Fitting a minibinder to a Clostridium head decoration protein

The starting design is an 82-residue minibinder that lays its sheet and a helix against its target, a head decoration protein from Clostridium.

Target sequence, possibly one domain of the protein: MDLFKKEGEFIPDSLFAGNDIPVLVEGITIASGQKLKRGTVIGIVTESKLAKKVDSSVSDGSENPECILTDDVDATNANVKSTGYISGYFNRSSLIVGDSDNIETYKNKLRILGIFVK

Starting design: SNYMRAKLIIEVEGRKVKVIMDQAGPKSFLFLIIVDEPLTKREIELLKIASREIVRENFGIEGEAKDYYNEESGVLGIAVKQ

Here is the predicted structure of the unmutated complex.
């Protein structure tokens, strides 16, 4: 007798670059007004503790990367609980920053956190 | 990339949980579960068994399972590695 039942299908994914770095996960709350994709580089607003796509042009704390978003999130109309990878080895091509932004801006800060970019 | 991802619903003792499986390497798999109601120790052990079985059946890998559960945030991570 099966102790569990599973439903779903497997699809290709390109976010992880390798398995030699442990991948740890932490809970985050995505600030309302955003619709974000898996692989988005996330910063935390210091005052509210809410998570936003990292943005080098701001000074509210979310200019500093903190984690990598684990799954797509639609927070258009409300704050949404989600998770972020706080360590691991990731493909540069799968990481998402803003259109006017550059992943190279964040690589050193990510590396200090234990988030490595291939 | 050749790594796989799956969004699953796993039912343990009548409780359905949404599970995201990510292959993080050739023999390294991560299962991520976010819950609103706390998981019991038994539910976590059943989810670890389910995770190992999914990896074995779909990838042919016999791995050890380690869990990381933050009850405050409702986040359960299960790493299955050979």
């Amino acid at each position: 007798m099966d102790l569990f039942k599973k439903e779903g299908e497997f699809i290709p994914d390109s976010l992880f670059a390798g398995n030699d770095i442990p991948v740890l996960v932490e809970g985050i709350t995505i600030a309302s007004g955003q619709k974000l994709k898996r692989g988005t580089v996330i910063g935390i607003v210091t005052e509210s503790k809410l998570a936003k796509k990292v943005d080098s042009s701001v000074s509210d704390g979310s200019e500093n990367p903190e984690c990598i978003l684990t799954d797509d999130v639609d927070a258009t109309n409300a704050n949404v609980k989600s998770t972020g990878y706080i360590s691991g080895y990731f493909n540069r091509s799968s990481l998402i920053v803003g259109d006017s932004d550059n992943i190279e801006t964040y690589k050193n800060k990510l590396r200090i956190l234990g988030i490595f970019v291939k | 990339s050749n790594y796989m991802r799956a969004k699953l619903i796993i039912e343990v003792e009548g409780r359905k949980v949404k599970v995201i499986m990510d292959q993080a390497g050739p023999k390294s798999f991560l299962f991520l579960i976010i819950v609103d109601e706390p998981l019991t120790k038994r539910e976590i052990e059943l989810l670890k068994i389910a995770s190992r079985e999914i990896v074995r059946e779909n990838f042919g890998i016999e791995g050890e399972a380690k869990d990381y559960y933050n009850e405050e945030s409702g986040v359960l991570g299960i790493a299955v590695k050979q």

The binder's first strand pairs with the target backbone at Ile11 and Asp13, its helix meets target Phe4 and Phe10, and its second and third strands cover target Phe16, Val23 and Val25. All structures and binding effects here are computed estimates that experiments would have to confirm.

Each design is compared with the parent, the best design so far. Residues belong to the binder unless marked as the target's.

Problem: Ala24, on the second strand, rests on target Phe16, while Tyr68, on the fourth, has no lasting contact. Does swapping alanine 24 to threonine and tyrosine 68 to arginine hurt binding?

Solution: No, it is predicted to help, and this design becomes the parent. Thr24 adds target Val23, while Arg68 hydrogen-bonds to the backbone of target Val25 and forms a salt bridge with target Glu26. Fuller packing, charge pairing or both could be responsible.

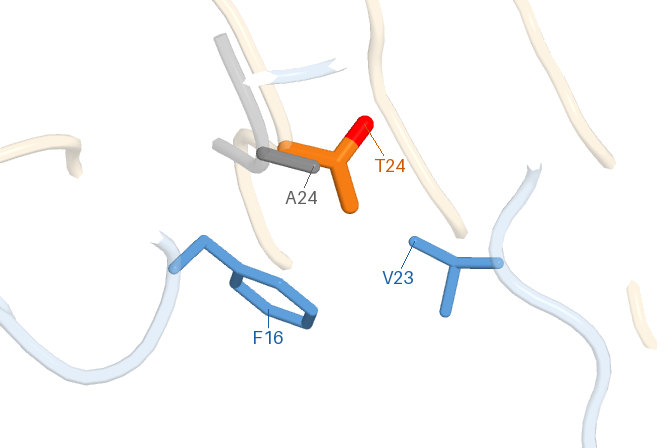
Alanine 24 (old side chain, gray) to threonine (new, orange), with target Phe16 and Val23 (blue). These views use one predicted model apiece and draw its polar contacts as dashes; the discussion ignores those that don't recur across predictions.

Problem: Ile34, on the third strand, lies against target Lys81, Ser82 and Thr83. How would binding shift on swapping isoleucine 34 to leucine?

Solution: It would probably strengthen, so the swap is kept. Leu34 touches only target Lys81 and Ser82 in this model, so the contacts do not explain the gain.

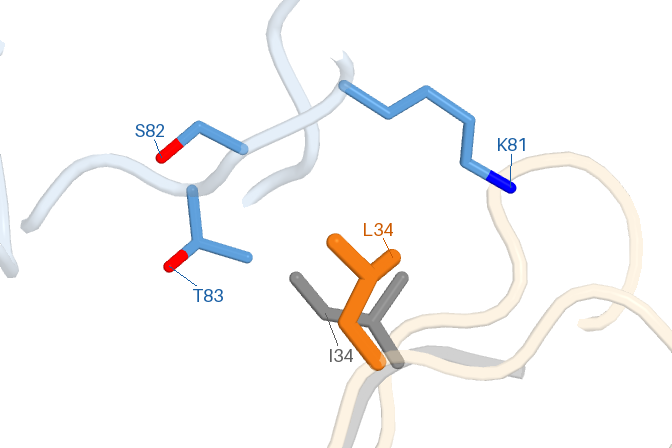
Isoleucine 34 to leucine, with target Lys81, Ser82 and Thr83.

Problem: On the first strand, Ile9 pairs its backbone with target Glu7 and Val12 grazes target Phe4. True or false: swapping isoleucine 9 to tryptophan and valine 12 to serine weakens binding.

Solution: False; predicted binding is about equal, and the parent stays. Trp9 loses the pairing and only skims the target, while Ser12 settles against target Phe4, perhaps compensating.

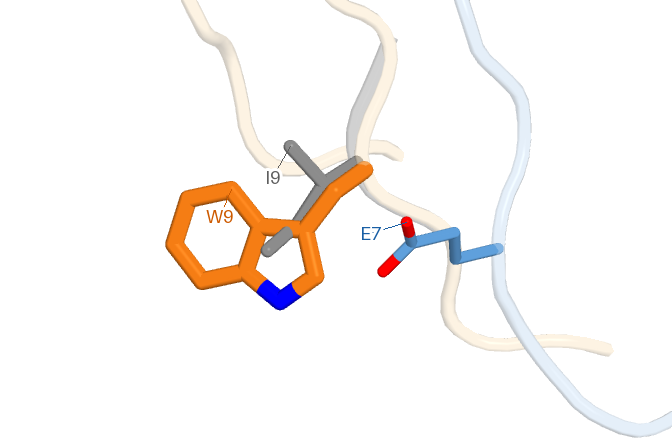
Isoleucine 9 to tryptophan, beside target Glu7.

Problem: Glu13 sits in a loop without a steady partner, and Asn58, on the helix, touches target Phe10. Does swapping glutamate 13 to tyrosine and asparagine 58 to methionine hurt binding?

Solution: Yes, predicted binding falls sharply, and both swaps are dropped. Tyr13 finds no partner, Met58 meets target Phe4 instead, and the sheet loses contacts with target Asp71, Lys81 and Thr83. The binder seems to shift, though neither swap can be blamed alone.

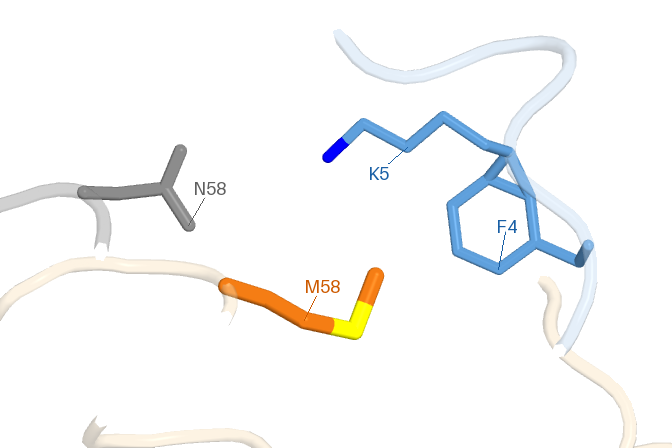
Asparagine 58 to methionine near target Phe4 and Lys5, with the old binder overlaid on the new pose.

Problem: On the first strand, Tyr3 pairs with target Asp13 and touches target Phe16, while Glu11 brushes target Leu3, Phe4 and Lys5. How would binding shift on swapping tyrosine 3 to leucine and glutamate 11 to tyrosine?

Solution: It would probably not shift, so the parent stands. Leu3 keeps both contacts, suggesting that the ring is dispensable. Tyr11 gains a backbone bond to target Lys5 without evident benefit.

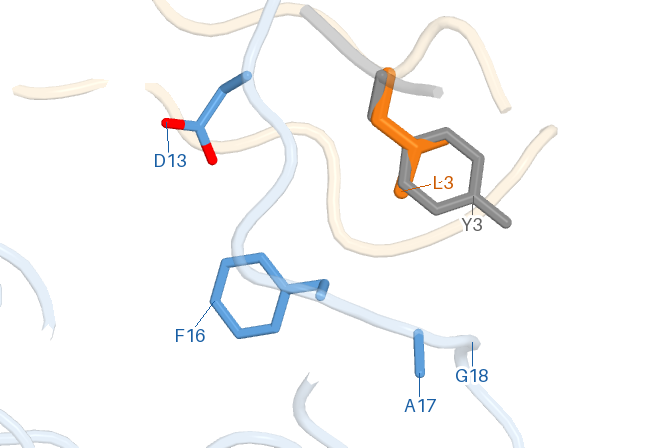
Tyrosine 3 to leucine, with target Asp13, Phe16, Ala17 and Gly18.

Problem: Glu11 has only glancing contact with the target's N-terminal stretch. True or false: after swapping glutamate 11 to arginine, the design binds less well than the parent.

Solution: False; it is predicted to bind about as well, and is set aside. Arg11 bonds to target Leu3 through the backbone, which may be why reversing the charge matters little.

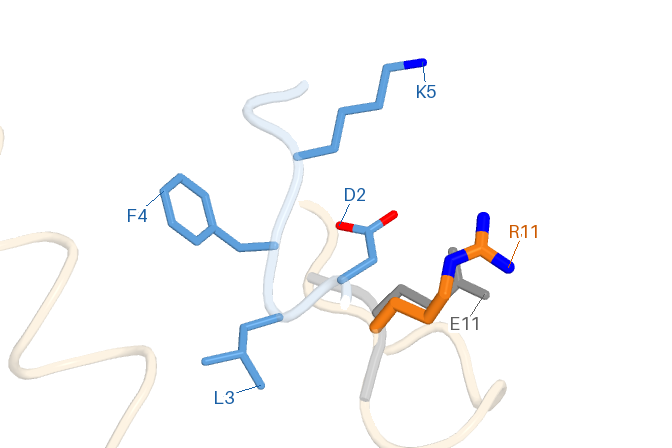
Glutamate 11 to arginine, with target Asp2, Leu3, Phe4 and Lys5.

Problem: Ile9 shares a backbone hydrogen bond with target Glu7. Does swapping isoleucine 9 to arginine hurt binding?

Solution: No, computed binding is essentially unchanged, and the parent stays. The backbone bond persists, but no salt bridge forms with target Glu7. Neighbouring opposite charges do not necessarily pair.

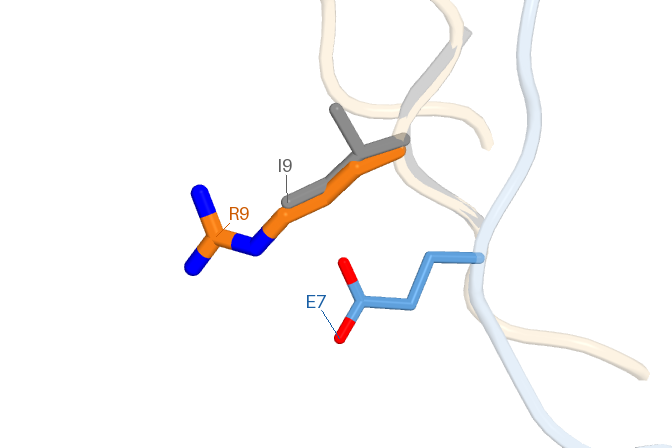
Isoleucine 9 to arginine, beside target Glu7.

Problem: Glu13 has no stable contact from its loop, and Ile54, on the helix, leans on target Lys6. How would binding shift on swapping glutamate 13 to phenylalanine and isoleucine 54 to tryptophan?

Solution: It is predicted to weaken greatly, so neither swap is kept. Phe13 stays unengaged, Trp54 only grazes target Phe4, and despite new polar contacts elsewhere, the third strand loses packing on target Lys81, Ser82 and Thr83. Tryptophan may be too bulky, although an aromatic residue at 13 is also suspect.

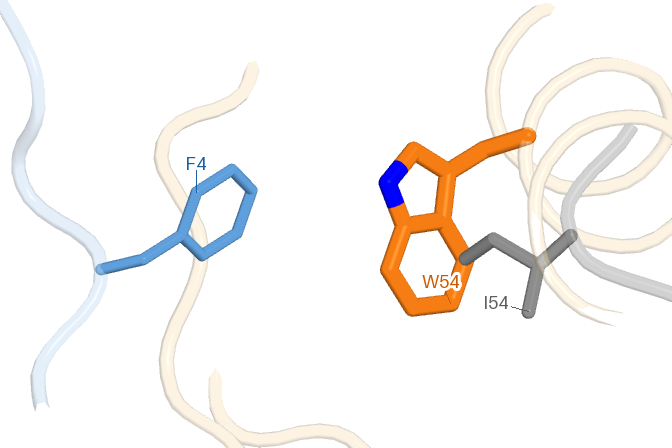
Isoleucine 54 to tryptophan near target Phe4, with the old binder overlaid on the new pose.

Problem: Arg5, on the first strand, pairs with target Ile11, touches target Asp13 and Arg38, hydrogen-bonds to target Thr70 and forms a salt bridge with target Asp71. True or false: swapping arginine 5 to isoleucine weakens binding.

Solution: False; modelled binding holds level, and the parent remains. Ile5 keeps the pairing and packs against target Ile11, but loses the links to target Thr70 and Asp71. Relief of repulsion from target Arg38 may offset that loss.

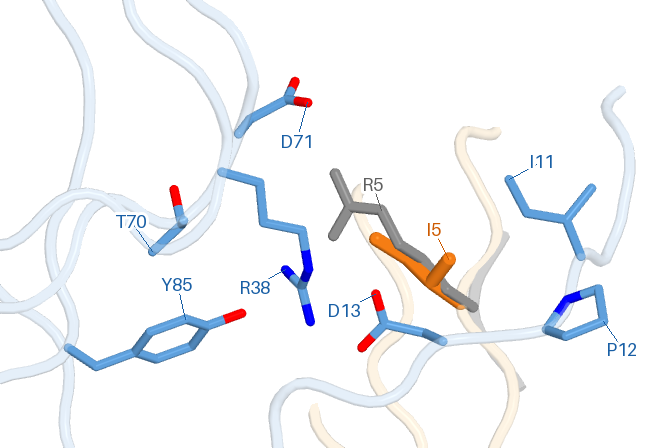
Arginine 5 to isoleucine, with target Ile11, Asp13, Arg38, Thr70 and Asp71.

Problem: Ile10, on the first strand, skims target Lys5 and Lys6, while Glu13 lacks a partner. Does swapping isoleucine 10 to histidine and glutamate 13 to leucine hurt binding?

Solution: No, predicted binding is much the same, and the parent stays. His10 rests on target Lys5, Leu13 pairs with target Asp2, and Arg42 forms a salt bridge with that aspartate. Contacts so near a chain end may be too mobile to add much.

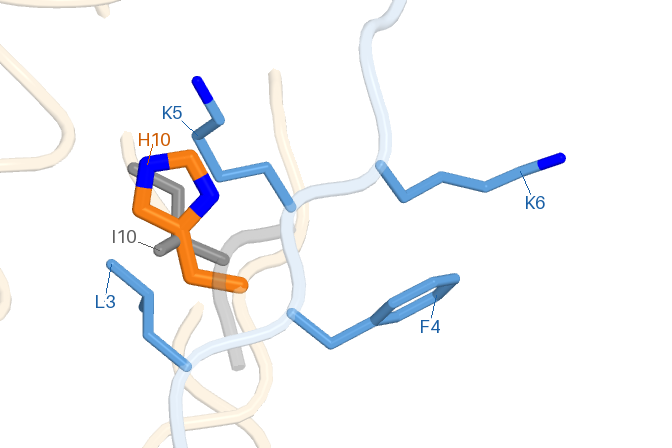
Isoleucine 10 to histidine, with target Leu3, Phe4, Lys5 and Lys6.

Problem: On the second strand, Met21 touches target Phe10 and Gly25 just reaches target Asn19. How would binding shift on swapping methionine 21 to valine and glycine 25 to alanine?

Solution: It is expected to strengthen, and this design becomes the parent. Val21 still meets target Phe10, Ala25 nestles against target Gly18 and Asp20, and Ser28 gains a hydrogen bond to that aspartate. Valine suits strands and alanine is less flexible than glycine, so either may steady the sheet against this target loop.

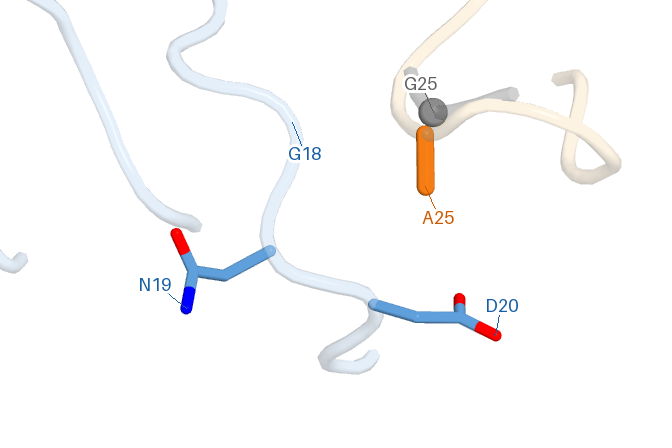
Glycine 25 to alanine, with target Gly18, Asn19 and Asp20.

Problem: In this parent, Glu11 pairs its backbone with target Lys5. True or false: after swapping glutamate 11 to glutamine, the design no longer binds as well.

Solution: False; it is predicted to match the parent, which stays. Gln11 makes the same bond, which presumably has no need of a charged side chain.

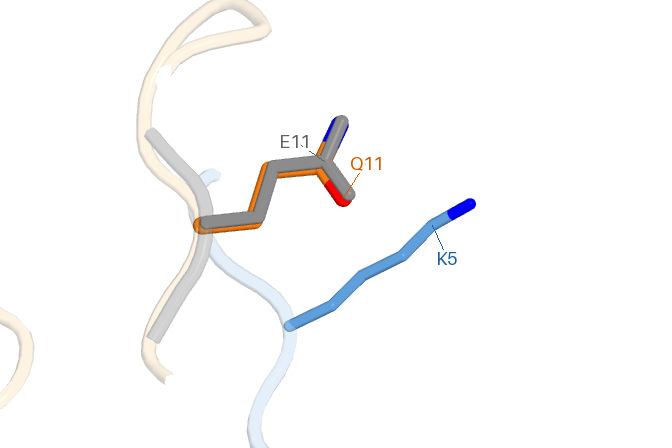
Glutamate 11 to glutamine, beside target Lys5.

Problem: Met4, on the first strand, covers target Phe10, Ile11 and Pro12, while Arg5 reaches target Thr70 and Asp71. Does swapping methionine 4 to tyrosine and arginine 5 to lysine hurt binding?

Solution: No, computed binding hardly moves, and neither swap is kept. Tyr4 covers the same residues, while Lys5 gives up target Thr70 and Asp71 for a salt bridge with target Asp13, apparently an even trade.

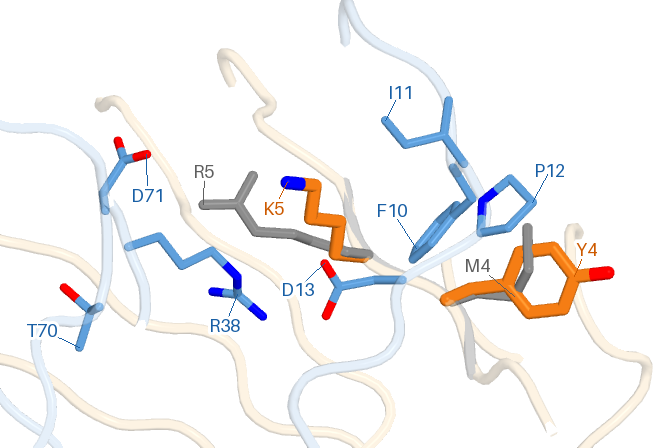
Arginine 5 to lysine and methionine 4 to tyrosine, with target Phe10, Ile11, Pro12, Asp13 and Asp71.

Problem: Ile9 pairs with target Glu7, and the binder's own Lys81, on the fifth strand, forms a salt bridge with target Asp20. How would binding shift on swapping isoleucine 9 to arginine and lysine 81 to tyrosine?

Solution: It would probably not shift, and the parent stands. Arg9 keeps the pairing, while Tyr81 loses steady contact. Since Arg9 alone is neutral in an earlier design, the bridge seems to contribute little.

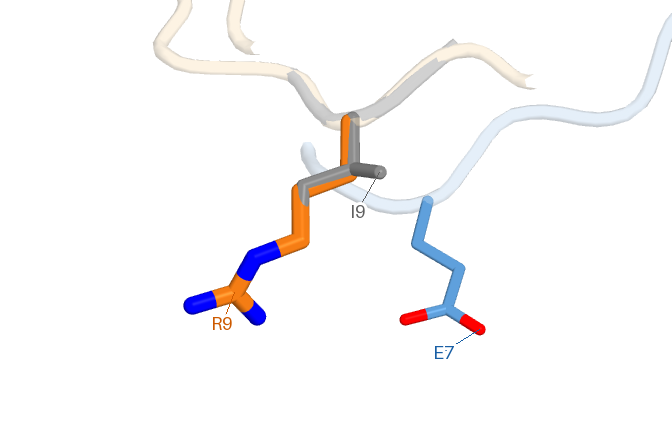
Isoleucine 9 to arginine, next to target Glu7.

Problem: Ile10 now lies against target Phe4, and Ile49, on the helix, brushes target Leu3. True or false: swapping isoleucine 10 to arginine and isoleucine 49 to methionine weakens binding.

Solution: True; predicted binding is far weaker, and the design is dropped. Arg10 still touches target Phe4, Met49 has no lasting contact, and the backbone bonds to target Lys5 and Glu7 disappear. A full charge may suit this greasy spot less than isoleucine or histidine does, but the swap at 49 could also be responsible.

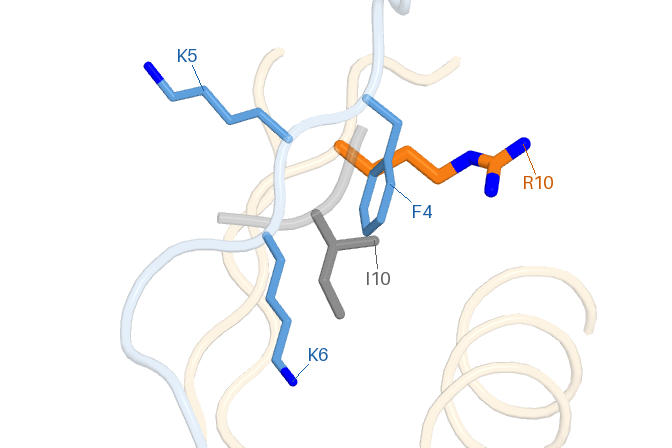
Isoleucine 10 to arginine, with target Phe4, Lys5 and Lys6.

Problem: Asp22, on the second strand, touches target Phe16, forms a salt bridge with target Arg38 and hydrogen-bonds to target Tyr85. Ala50, on the helix, meets target Phe4. Does swapping aspartate 22 to threonine and alanine 50 to arginine hurt binding?

Solution: No, predicted binding is essentially unchanged, and the parent stays. Thr22 retains only target Phe16, Arg50 has no steady partner, and the backbone bonds to target Lys5 and Glu7 vanish again. Removing a negative charge near target Asp13, plus a new bridge from Lys7 to target Asp2, may compensate.

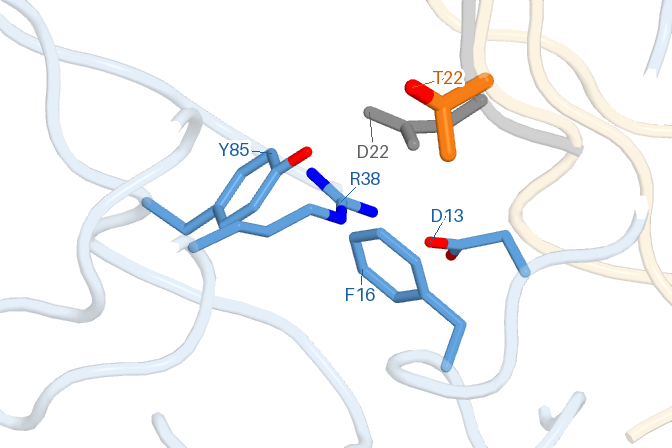
Aspartate 22 to threonine, with target Asp13, Phe16, Arg38 and Tyr85.

Problem: Ile9 and Glu11 pair with target Glu7 and Lys5, respectively. How would binding shift on swapping isoleucine 9 to arginine and glutamate 11 to leucine?

Solution: No real shift is expected, so the parent remains. Both bonds survive, again suggesting that these positions engage mainly through the backbone.

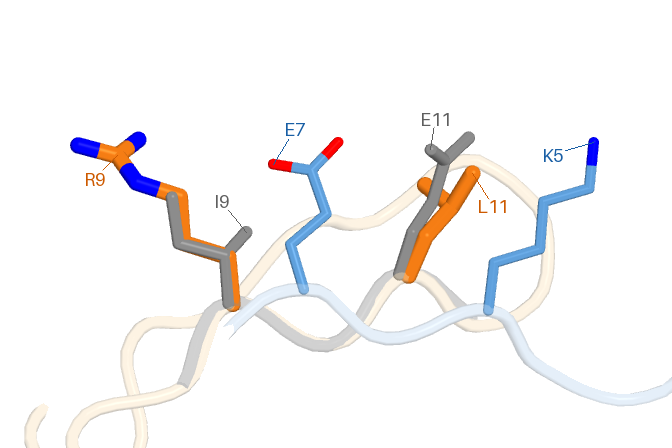
Glutamate 11 to leucine and isoleucine 9 to arginine, with target Lys5 and Glu7.

Problem: Leu8, on the first strand, touches target Gly8, and Leu32, on the third, spans target Val25, Thr70 and Thr83. True or false: swapping leucine 8 to isoleucine and leucine 32 to alanine weakens binding.

Solution: False; modelled binding is about level, and the parent stays. Ala32 reaches only target Val25, but Ile8 adds target Lys6 and Glu7, and Ile20 and Val75 gain packing that may make up the difference.

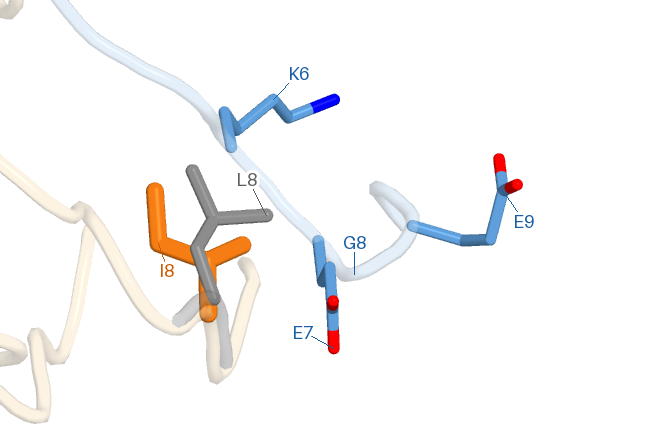
Leucine 8 to isoleucine, with target Lys6, Glu7, Gly8 and Glu9.

Problem: Asp22 sits against target Phe16, with polar links to target Arg38 and Tyr85. Does swapping aspartate 22 to tryptophan hurt binding?

Solution: Yes, it hurts predicted binding severely, and is not kept. Trp22 touches target Phe16, Val23, Val25 and Tyr85, but its polar links are gone, Thr24 loses target Phe16 and Arg5 loses its bridge to target Asp71. The threonine design sheds the same links at 22 without net cost, so crowding is the likelier cause.

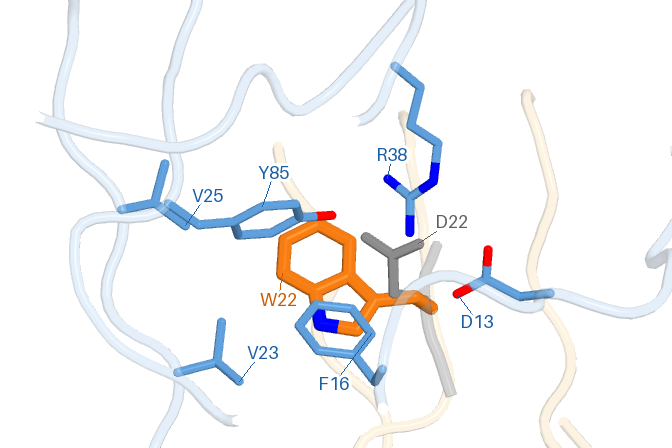
Aspartate 22 to tryptophan, with target Phe16, Val23, Val25, Arg38 and Tyr85.

The best design of the series carries alanine 24 to threonine, tyrosine 68 to arginine, isoleucine 34 to leucine, methionine 21 to valine and glycine 25 to alanine. It is predicted to bind far better than the start, with a confidently modelled interface.

Final design: SNYMRAKLIIEVEGRKVKVIVDQTAPKSFLFLILVDEPLTKREIELLKIASREIVRENFGIEGEAKDRYNEESGVLGIAVKQ

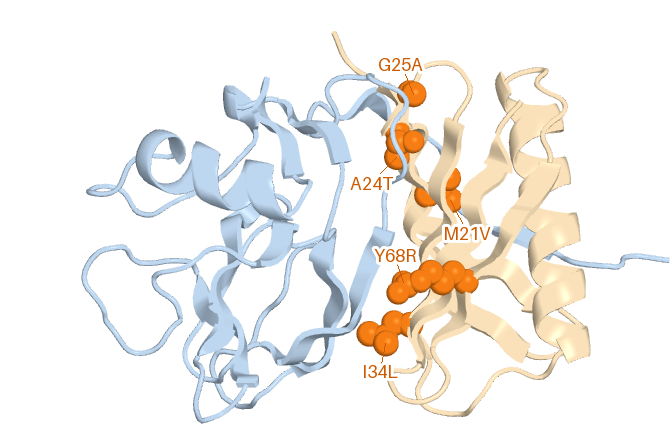
The final complex, with the target pale blue, the binder pale orange and side chains that differ from the start as orange spheres.

The predictions favor a binder whose first strand pairs with the target backbone, with Met4, Ile10, Val21, Ile54 and Phe59 supplying hydrophobic cover for target Phe4 and Phe10. Positions 3, 5, 9 and 11 bond through the backbone and tolerate varied side chains.

Across the sheet, they favor compact residues at 21, 24 and 25, leucine at 34 against target Lys81 to Thr83, and arginine at 68 reaching the backbone of target Val25. Only the leucine's benefit is isolated; the others come in pairs. Position 22 appears to need a small polar residue, such as aspartate or threonine.

The predictions argue most directly against tryptophan at 22. They also disfavor an aromatic residue at 13 combined with Trp54 or Met58, and Arg10 combined with Met49. Overall, they favor modest side chains that fit the existing pose over bulky ones that disturb it.